Scientist: What is the target?

Colleague: A TlpA family protein disulfide reductase from Fulvivirgaceae, possibly just one domain of it.

Scientist: These are the sequences, with a 74-residue minibinder as the starting design.

Target: MIKKITFIAGIFFAMFFDVNAQESVEIIKFDRLESLINDKEGKVKIINFWATWCGPCVKELPHFEAAREEFSGKVSVNLISLDFADQLSKVNRFVQKKALKSDIYLLDEIDYNSWIDKVDKSWTGAIPATLIINEKTGERKFVESELEEKELYSLIQDFLSKS

Starting binder: RPRYIYFHYELPDDIELGDDDHVYFAVLNGEEYVFRGISPDDFDIDENAVPPPEFPDLTPEEQDELVRRFLESQ

The two are predicted to dock like this:
Amino acid sequence: MIKKITFIAGIFFAMFFDVNAQESVEIIKFDRLESLINDKEGKVKIINFWATWCGPCVKELPHFEAAREEFSGKVSVNLISLDFADQLSKVNRFVQKKALKSDIYLLDEIDYNSWIDKVDKSWTGAIPATLIINEKTGERKFVESELEEKELYSLIQDFLSKS
Amino acid sequence: RPRYIYFHYELPDDIELGDDDHVYFAVLNGEEYVFRGISPDDFDIDENAVPPPEFPDLTPEEQDELVRRFLESQ
């Protein structure tokens, strides 16, 4: 009798509080982004650069959310906000309003000369921009444009077929 | 020369510019700018770039209004 009551209370408590602890977007520096880029989990990795104030970026976000769901278990989707770090509360509200479920980070690196070329030498600084990596083969592609859903899916399927 | 993050502004349907006449938003050293040119390389902070209004939290509607005012001032 006493053992059953203790277990029920523990489960109930955990379910109520875990959700609130994970609502804020993590602020990262370039070293953390570089680790995400180089991490190898044997998936196709998508890293998308966006900002709440970038209309074309916001327009494509649903395509990445749909891809995350369609290719669940095979693809990781990472959304890297370039909003200023003092706009974190704006980013958090945006993520919640849009119900974004991908892994989301705010990159606090405003010295663009220090890191953009390390992501991809062809990057001129335009957003939206998307890096796609096959973690098994090391194949990568950088797309410096808005991606329609069909284009994004086609790229993912091509990368998956070469695994 | 300093690198900047930028995007090509999608004009609302009631505004039409020529094929080589674009509006861009750019971010350089933590500061926001709007400029008009043929390409992103036309960004010149002293000549053609205008800081946004004093309220940094721009909605899409506020961005459209900023761009309308910017184009009217050109």

Where is the site?

Colleague: It spans the target's Trp53 to Lys59, Leu82 to Lys90, Ile110 to Asp117 and Trp123 to Ile127. All the structures and binding changes here are computed, not measured. Mutated residues are always the binder's, and the partners they touch are the target's.

Scientist: Take glutamate 32 to leucine. Glu32, in the third strand, rests against Phe84. Is binding tighter or looser?

Colleague: Tighter, by prediction, so this becomes the best design so far. Leu32 packs on Trp53 instead. An uncharged residue probably suits this aromatic patch better than a carboxylate does.

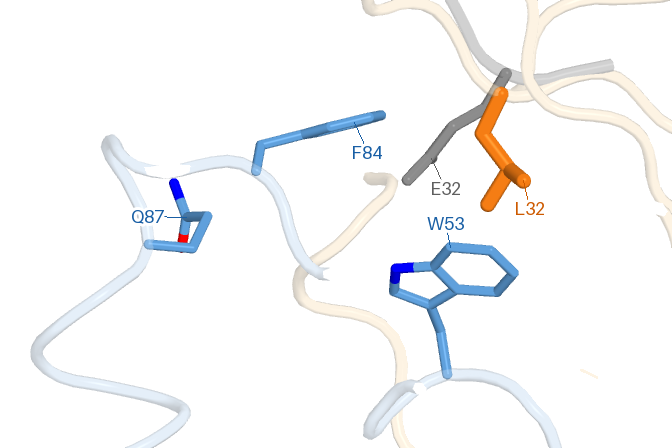
Glutamate 32 to leucine, with the old side chain gray, the new one orange, and the target's Trp53, Phe84 and Gln87 blue. Dashes in these pictures mark polar contacts in a single prediction; the description keeps to bonds found in a majority of the models.

Scientist: Next is isoleucine 5 to aspartate. Ile5, in the first strand, sits against Leu82, Tyr112, Gly125 and Ile127. True or false: this outperforms the best design so far?

Colleague: False, it is predicted to do far worse, and no reliable bound structure emerges. Burying a charge in that hydrophobic pocket is probably too costly.

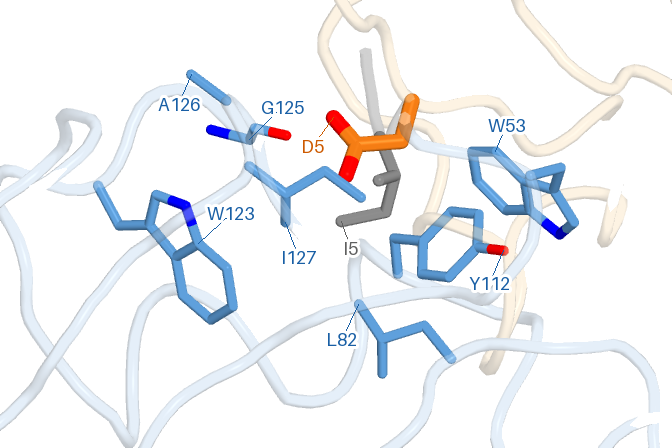
Isoleucine 5 to aspartate, overlaid on the earlier pose, with the target's Leu82, Tyr112 and Ile127.

Scientist: Consider isoleucine 5 to tyrosine, phenylalanine 7 to leucine and proline 56 to alanine. Ile5 occupies that pocket, Phe7 meets Trp53, Cys54, Pro56 and Ile127 of the target, and the binder's own Pro56 touches Phe84 and Gln87. Is this a gain of binding?

Colleague: No, a large predicted loss, with no trustworthy pose. Tyrosine may overfill the pocket, but the mutations can't be separated.

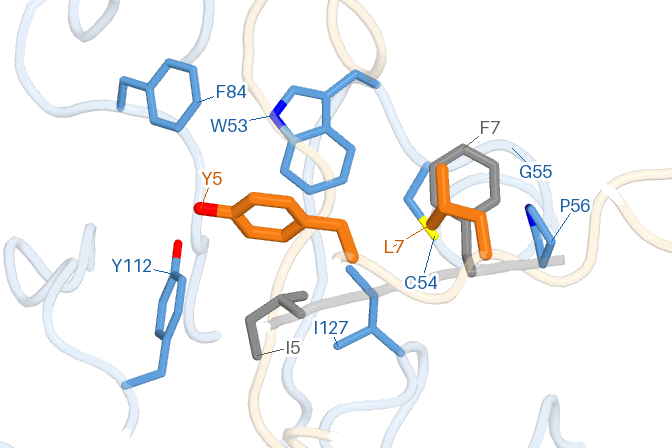
Isoleucine 5 to tyrosine and phenylalanine 7 to leucine, overlaid on the earlier pose, with the target's Trp53, Tyr112 and Ile127.

Scientist: I can only afford improvements. Does isoleucine 5 to leucine, with proline 56 to glutamine and glutamine 63 to glutamate, qualify? Besides those Ile5 and Pro56 contacts, helical Gln63 hydrogen-bonds to Trp53's backbone.

Colleague: It doesn't; predicted binding goes down. Leu5 loses Ile127, Gln56 loses Phe84, and Glu63 only grazes Trp53. Glutamate lacks glutamine's hydrogen-bond donor, though any of these losses could matter.

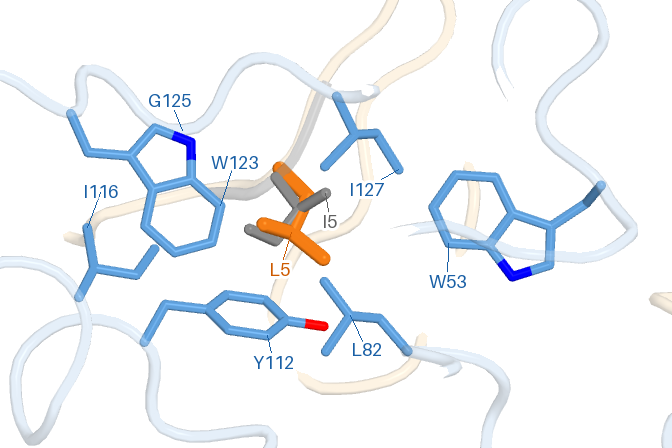
Isoleucine 5 to leucine, with the target's Leu82, Tyr112 and Ile127.

Scientist: What about leucine 32 to glycine, proline 52 to valine and proline 56 to serine? Leu32 touches Trp53, Pro52 has no lasting partner, and Pro56 lies against Phe84 and Gln87. Tighter or looser?

Colleague: Tighter in the prediction, and all three carry forward in the best design so far. Gly32 and Val52 make no stable contact. Ser56 keeps Phe84 and adds a backbone hydrogen bond to Lys90, while the binder's Phe55 and Glu10 pack on the target's Trp53 and Pro56, respectively. Replacing the prolines may let the loop settle, but no single mutation can be credited.

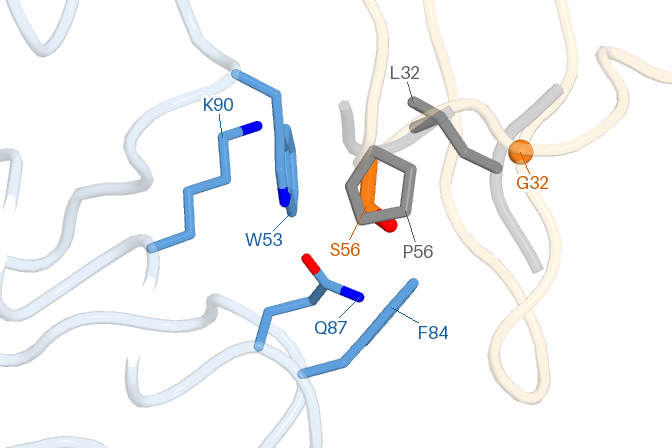
Proline 56 to serine and leucine 32 to glycine, with the target's Trp53, Phe84 and Lys90.

Scientist: Now phenylalanine 7 to tryptophan, serine 56 to alanine and aspartate 64 to arginine. Phe7 covers the patch around Trp53, Ser56 meets Phe84 and Lys90, and Asp64 has no regular partner. True or false: this does better?

Colleague: False, the prediction is a tie. Trp7 and Ala56 keep the same partners, and Arg64 finds none. The binder's Ile5 trades Gly125 and Ile127 for Trp53. The Lys90 bond uses the binder's backbone, so serine's hydroxyl seems dispensable.

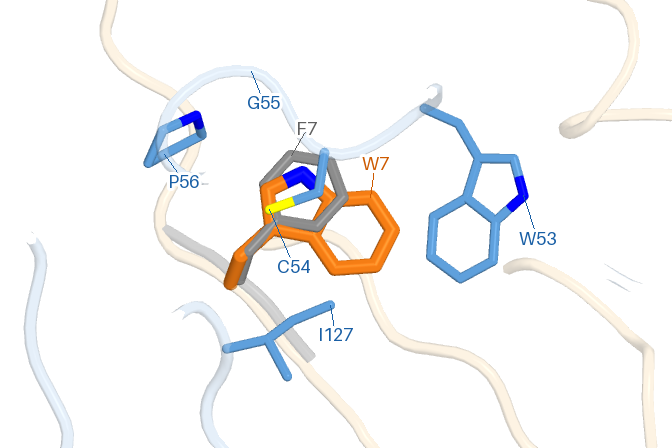
Phenylalanine 7 to tryptophan, with the target's Trp53, Cys54, Pro56 and Ile127.

Scientist: Does serine 56 to threonine alone gain binding, starting from those Phe84 and Lys90 contacts?

Colleague: No, it is predicted to be neutral, so serine stays. Thr56 keeps Lys90, hydrogen-bonds to Gln87 and swaps Phe84 for Trp53, while the binder's Arg3 loses Ile116. The new hydrogen bonding may merely replace bonds to water.

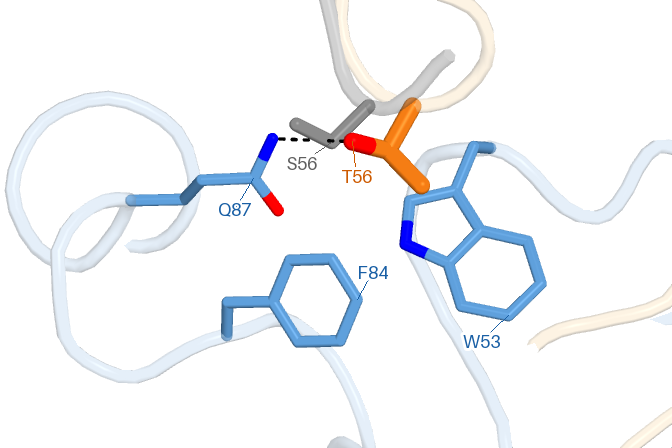
Serine 56 to threonine, with the target's Trp53, Phe84 and Gln87.

Scientist: Take tyrosine 4 to phenylalanine, tyrosine 6 to phenylalanine and glutamate 10 to aspartate. Tyr4 skims Tyr112, Thr124 and Gly125. Tyr6 lies along Thr124 to Ala126, hydrogen-bonds to Thr124, and pairs backbones with Gly125 and Ile127. Glu10 touches the target's Pro56 and forms a salt bridge with Lys59, near the like-charged Glu146. Does this earn a place in my budget?

Colleague: It doesn't; predicted binding is flat. Phe4 still only skims the surface. Phe6 loses the Thr124 hydrogen bond but keeps the backbone pairing, and Asp10 loses its packing but keeps the salt bridge. Neither hydroxyl appears essential.

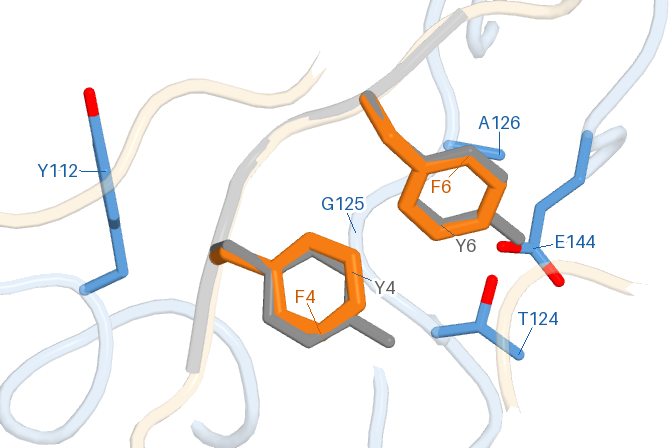
Tyrosines 6 and 4 to phenylalanine, with the target's Tyr112, Thr124, Gly125 and Ala126.

Scientist: Then valine 27 to methionine, glutamate 31 to proline and serine 56 to asparagine. Val27, in the second strand, contacts Trp53, Phe84 and Tyr112. Glu31 has no consistent partner, and Ser56 meets Phe84 and Lys90. Tighter or looser?

Colleague: Much looser, as modelled. Met27 loses Tyr112, and Asn56 trades Phe84 for packing and a hydrogen bond with Trp53. Pro31 stays out of contact, but proline lacks a backbone NH and may disrupt its strand. The blame could be shared.

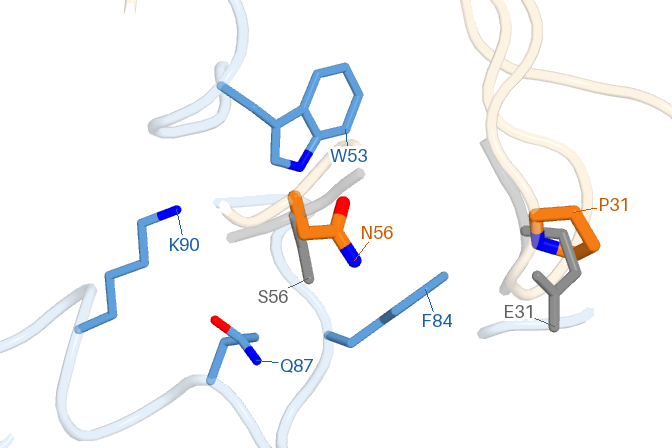
Serine 56 to asparagine and glutamate 31 to proline, with the target's Trp53, Phe84 and Lys90.

Scientist: Try tyrosine 6 to leucine, phenylalanine 7 to isoleucine and glutamate 10 to aspartate. Those residues hold the Thr124 to Ile127 stretch, the Trp53 patch and Lys59, respectively. True or false: this comes out ahead?

Colleague: False, the two are predicted to tie. Leu6 packs only on Ala126 but retains the backbone pairing, Ile7 keeps phenylalanine's partners, and Asp10 loses the salt bridge. Aromatic rings seem optional here, although new contacts, such as the binder's Leu28 on Tyr112, may compensate.

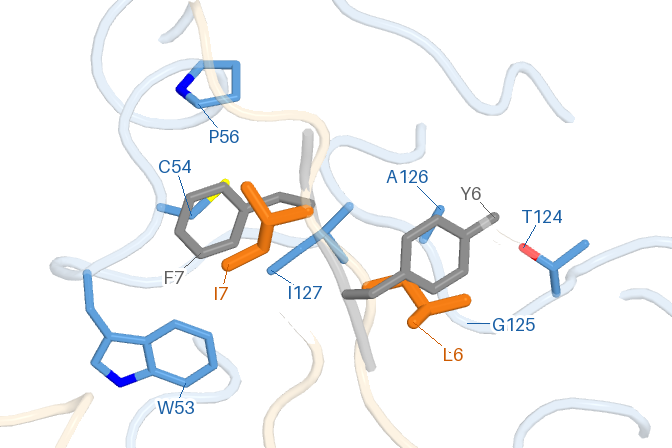
Tyrosine 6 to leucine and phenylalanine 7 to isoleucine, with the target's Trp53, Ala126 and Ile127.

Scientist: Is proline 2 to tyrosine, with isoleucine 5 to serine and serine 56 to histidine, a gain? Pro2 brushes Asn113, Ile5 fills its pocket, and Ser56 contacts Phe84 and Lys90.

Colleague: No, predicted binding falls sharply. Tyr2 still only brushes Asn113, and His56 keeps its partners and adds Gln87. Ser5 hydrogen-bonds to Gly125's backbone but loses Leu82 and Ile127, and the binder's Phe7 loses Ile127 too. An underfilled pocket is the likeliest cause, though it isn't isolated.

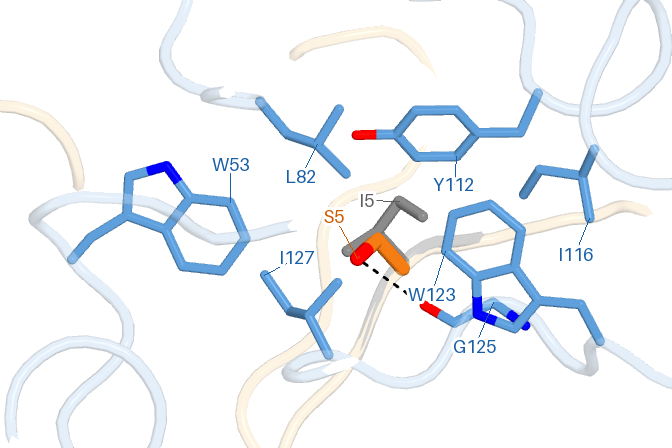
Isoleucine 5 to serine, with the target's Leu82, Tyr112, Gly125 and Ile127.

Scientist: Would I spend on tyrosine 4 to phenylalanine, isoleucine 5 to histidine and glycine 30 to alanine? Tyr4 is peripheral, Ile5 is in the pocket, and Gly30 lightly touches Phe84 and Ile110.

Colleague: No; predicted binding drops steeply, with no dependable pose. Phe4 is tolerated in an earlier design, so suspicion falls on polar histidine in the pocket, or on alanine straining the loop at 30.

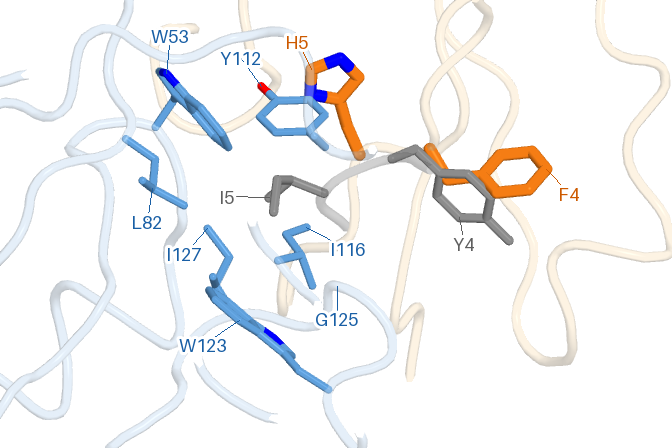
Isoleucine 5 to histidine and tyrosine 4 to phenylalanine, overlaid on the earlier pose, with the target's Leu82, Tyr112 and Ile127.

Scientist: Glutamine 63 to valine changes the residue that hydrogen-bonds to Trp53's backbone. Tighter or looser?

Colleague: Looser, the prediction says. Val63 makes no lasting contact. Short and nonpolar, it probably gives up that bond with nothing in return.

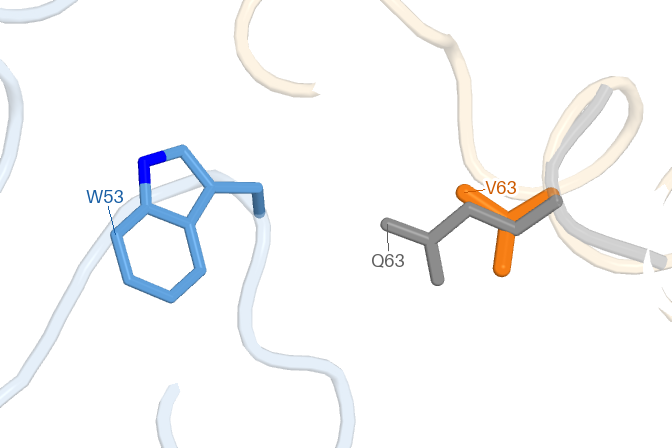
Glutamine 63 to valine, with the target's Trp53.

Scientist: True or false: proline 2 to glutamate, where Pro2 just grazes Asn113, beats the best design so far?

Colleague: False, they are predicted to be level. Glu2 grazes Asn113 too, so this position seems too peripheral to matter much.

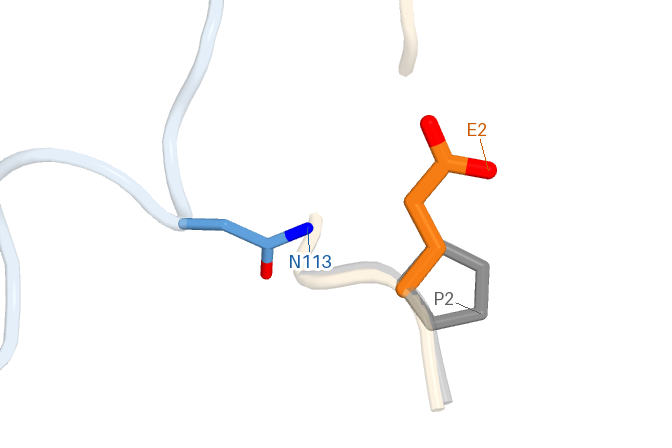
Proline 2 to glutamate, with the target's Asn113.

Scientist: Combine tyrosine 4 to phenylalanine, serine 56 to proline and glutamine 63 to arginine. Tyr4 skims the surface, Ser56 meets Phe84 and Lys90, and Gln63 bonds to Trp53. Is binding gained?

Colleague: No, the computed effect is neutral. Phe4 remains marginal, and the restored proline packs on Trp53 while keeping the Lys90 bond, so serine isn't required for it. Arg63 loses the hydrogen bond and nears positive Lys90, but packs on Trp53, as does the binder's Phe25. That packing may offset the loss.

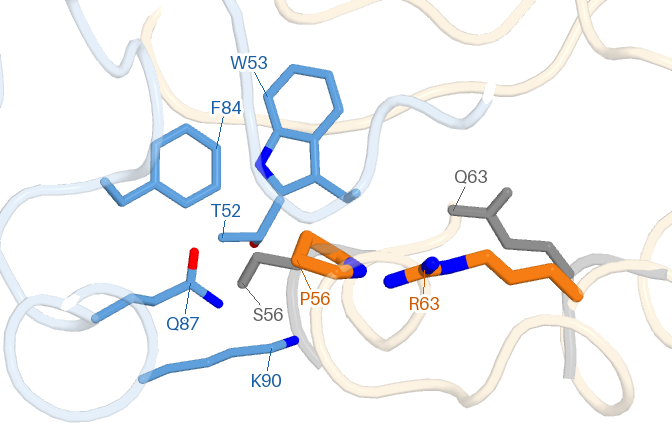
Serine 56 to proline and glutamine 63 to arginine, with the target's Trp53, Phe84 and Lys90.

Scientist: Does isoleucine 5 to valine qualify for the budget? Ile5 contacts Leu82, Tyr112, Gly125 and Ile127.

Colleague: It doesn't; predicted binding holds steady. Val5 loses Gly125 but keeps the other partners. Being hydrophobic and beta-branched like isoleucine, it probably suits both pocket and strand.

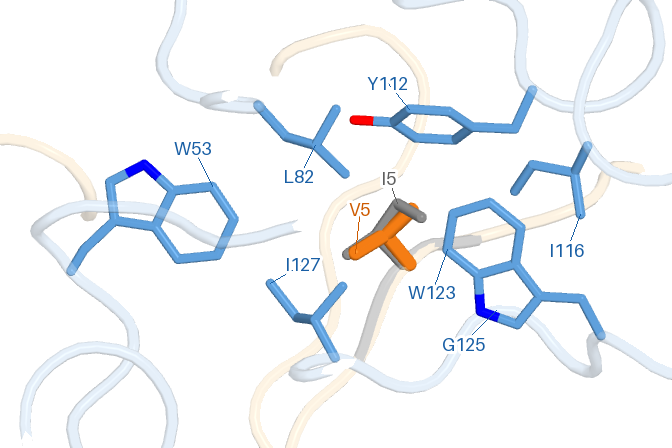
Isoleucine 5 to valine, with the target's Leu82, Tyr112 and Ile127.

Scientist: And arginine 3 to tyrosine? Arg3 lies against Tyr112, Asn113 and Ile116, forms a salt bridge with Asp117, and hydrogen-bonds to Trp123's backbone and, through its own backbone, to Asn113. Tighter or looser?

Colleague: Neither; it is predicted to bind about as well. Tyr3 loses the salt bridge and the Trp123 bond, keeps the rest, and adds packing on Asp117 and Thr124. Broader packing plausibly replaces the polar contacts.

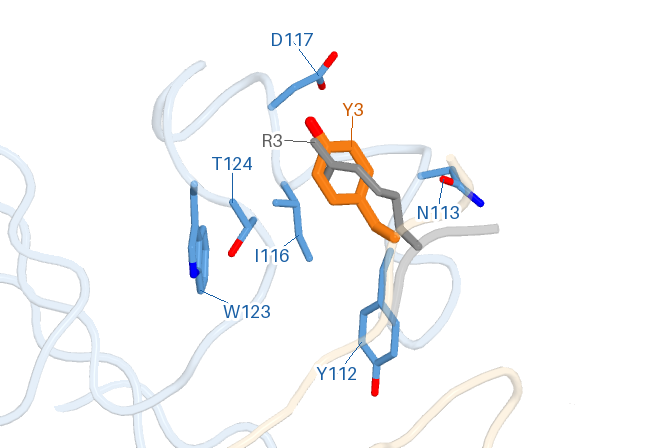
Arginine 3 to tyrosine, with the target's Tyr112, Asn113, Ile116 and Asp117.

Scientist: Which design is best overall?

Colleague: The one carrying glutamate 32 to glycine, proline 52 to valine and proline 56 to serine. It is predicted to bind far better than the start, with a confidently modelled interface.

Final binder: RPRYIYFHYELPDDIELGDDDHVYFAVLNGEGYVFRGISPDDFDIDENAVPVPEFSDLTPEEQDELVRRFLESQ

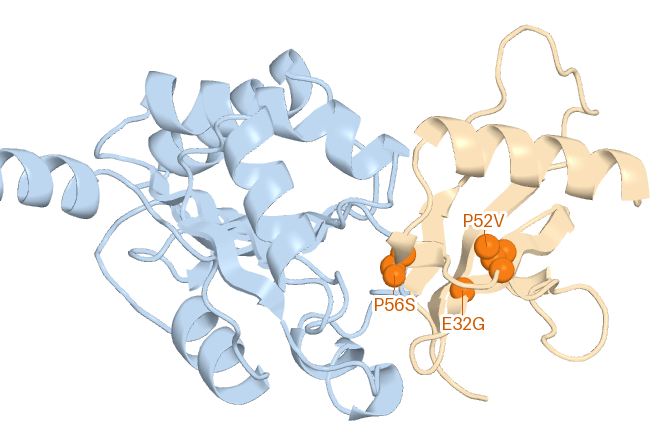
The final complex, with the target pale blue, the binder pale orange, and side chains that differ from the start as orange spheres.

Scientist: So what does this target want from a binder?

Colleague: The predictions favor a strand that pairs backbones with the target's Gly125 and Ile127 through binder position 6. Position 5 needs isoleucine or valine for the pocket between Leu82, Tyr112 and Ile127. Aspartate there fares badly, as do the combinations carrying serine, histidine or tyrosine, and even the one carrying leucine falls behind. Positions 6 and 7 accept various aromatic or bulky hydrophobic side chains, and position 3 takes arginine or tyrosine.

Around the target's Trp53 and Phe84, the predictions favor keeping Val27 and Phe55, an uncharged residue at 32, and a backbone at 56 that reaches Lys90. Position 63 should hydrogen-bond to Trp53, or perhaps pack on it. Above all, avoid charge in the pocket and a short nonpolar residue at 63, and be wary of proline in the third strand.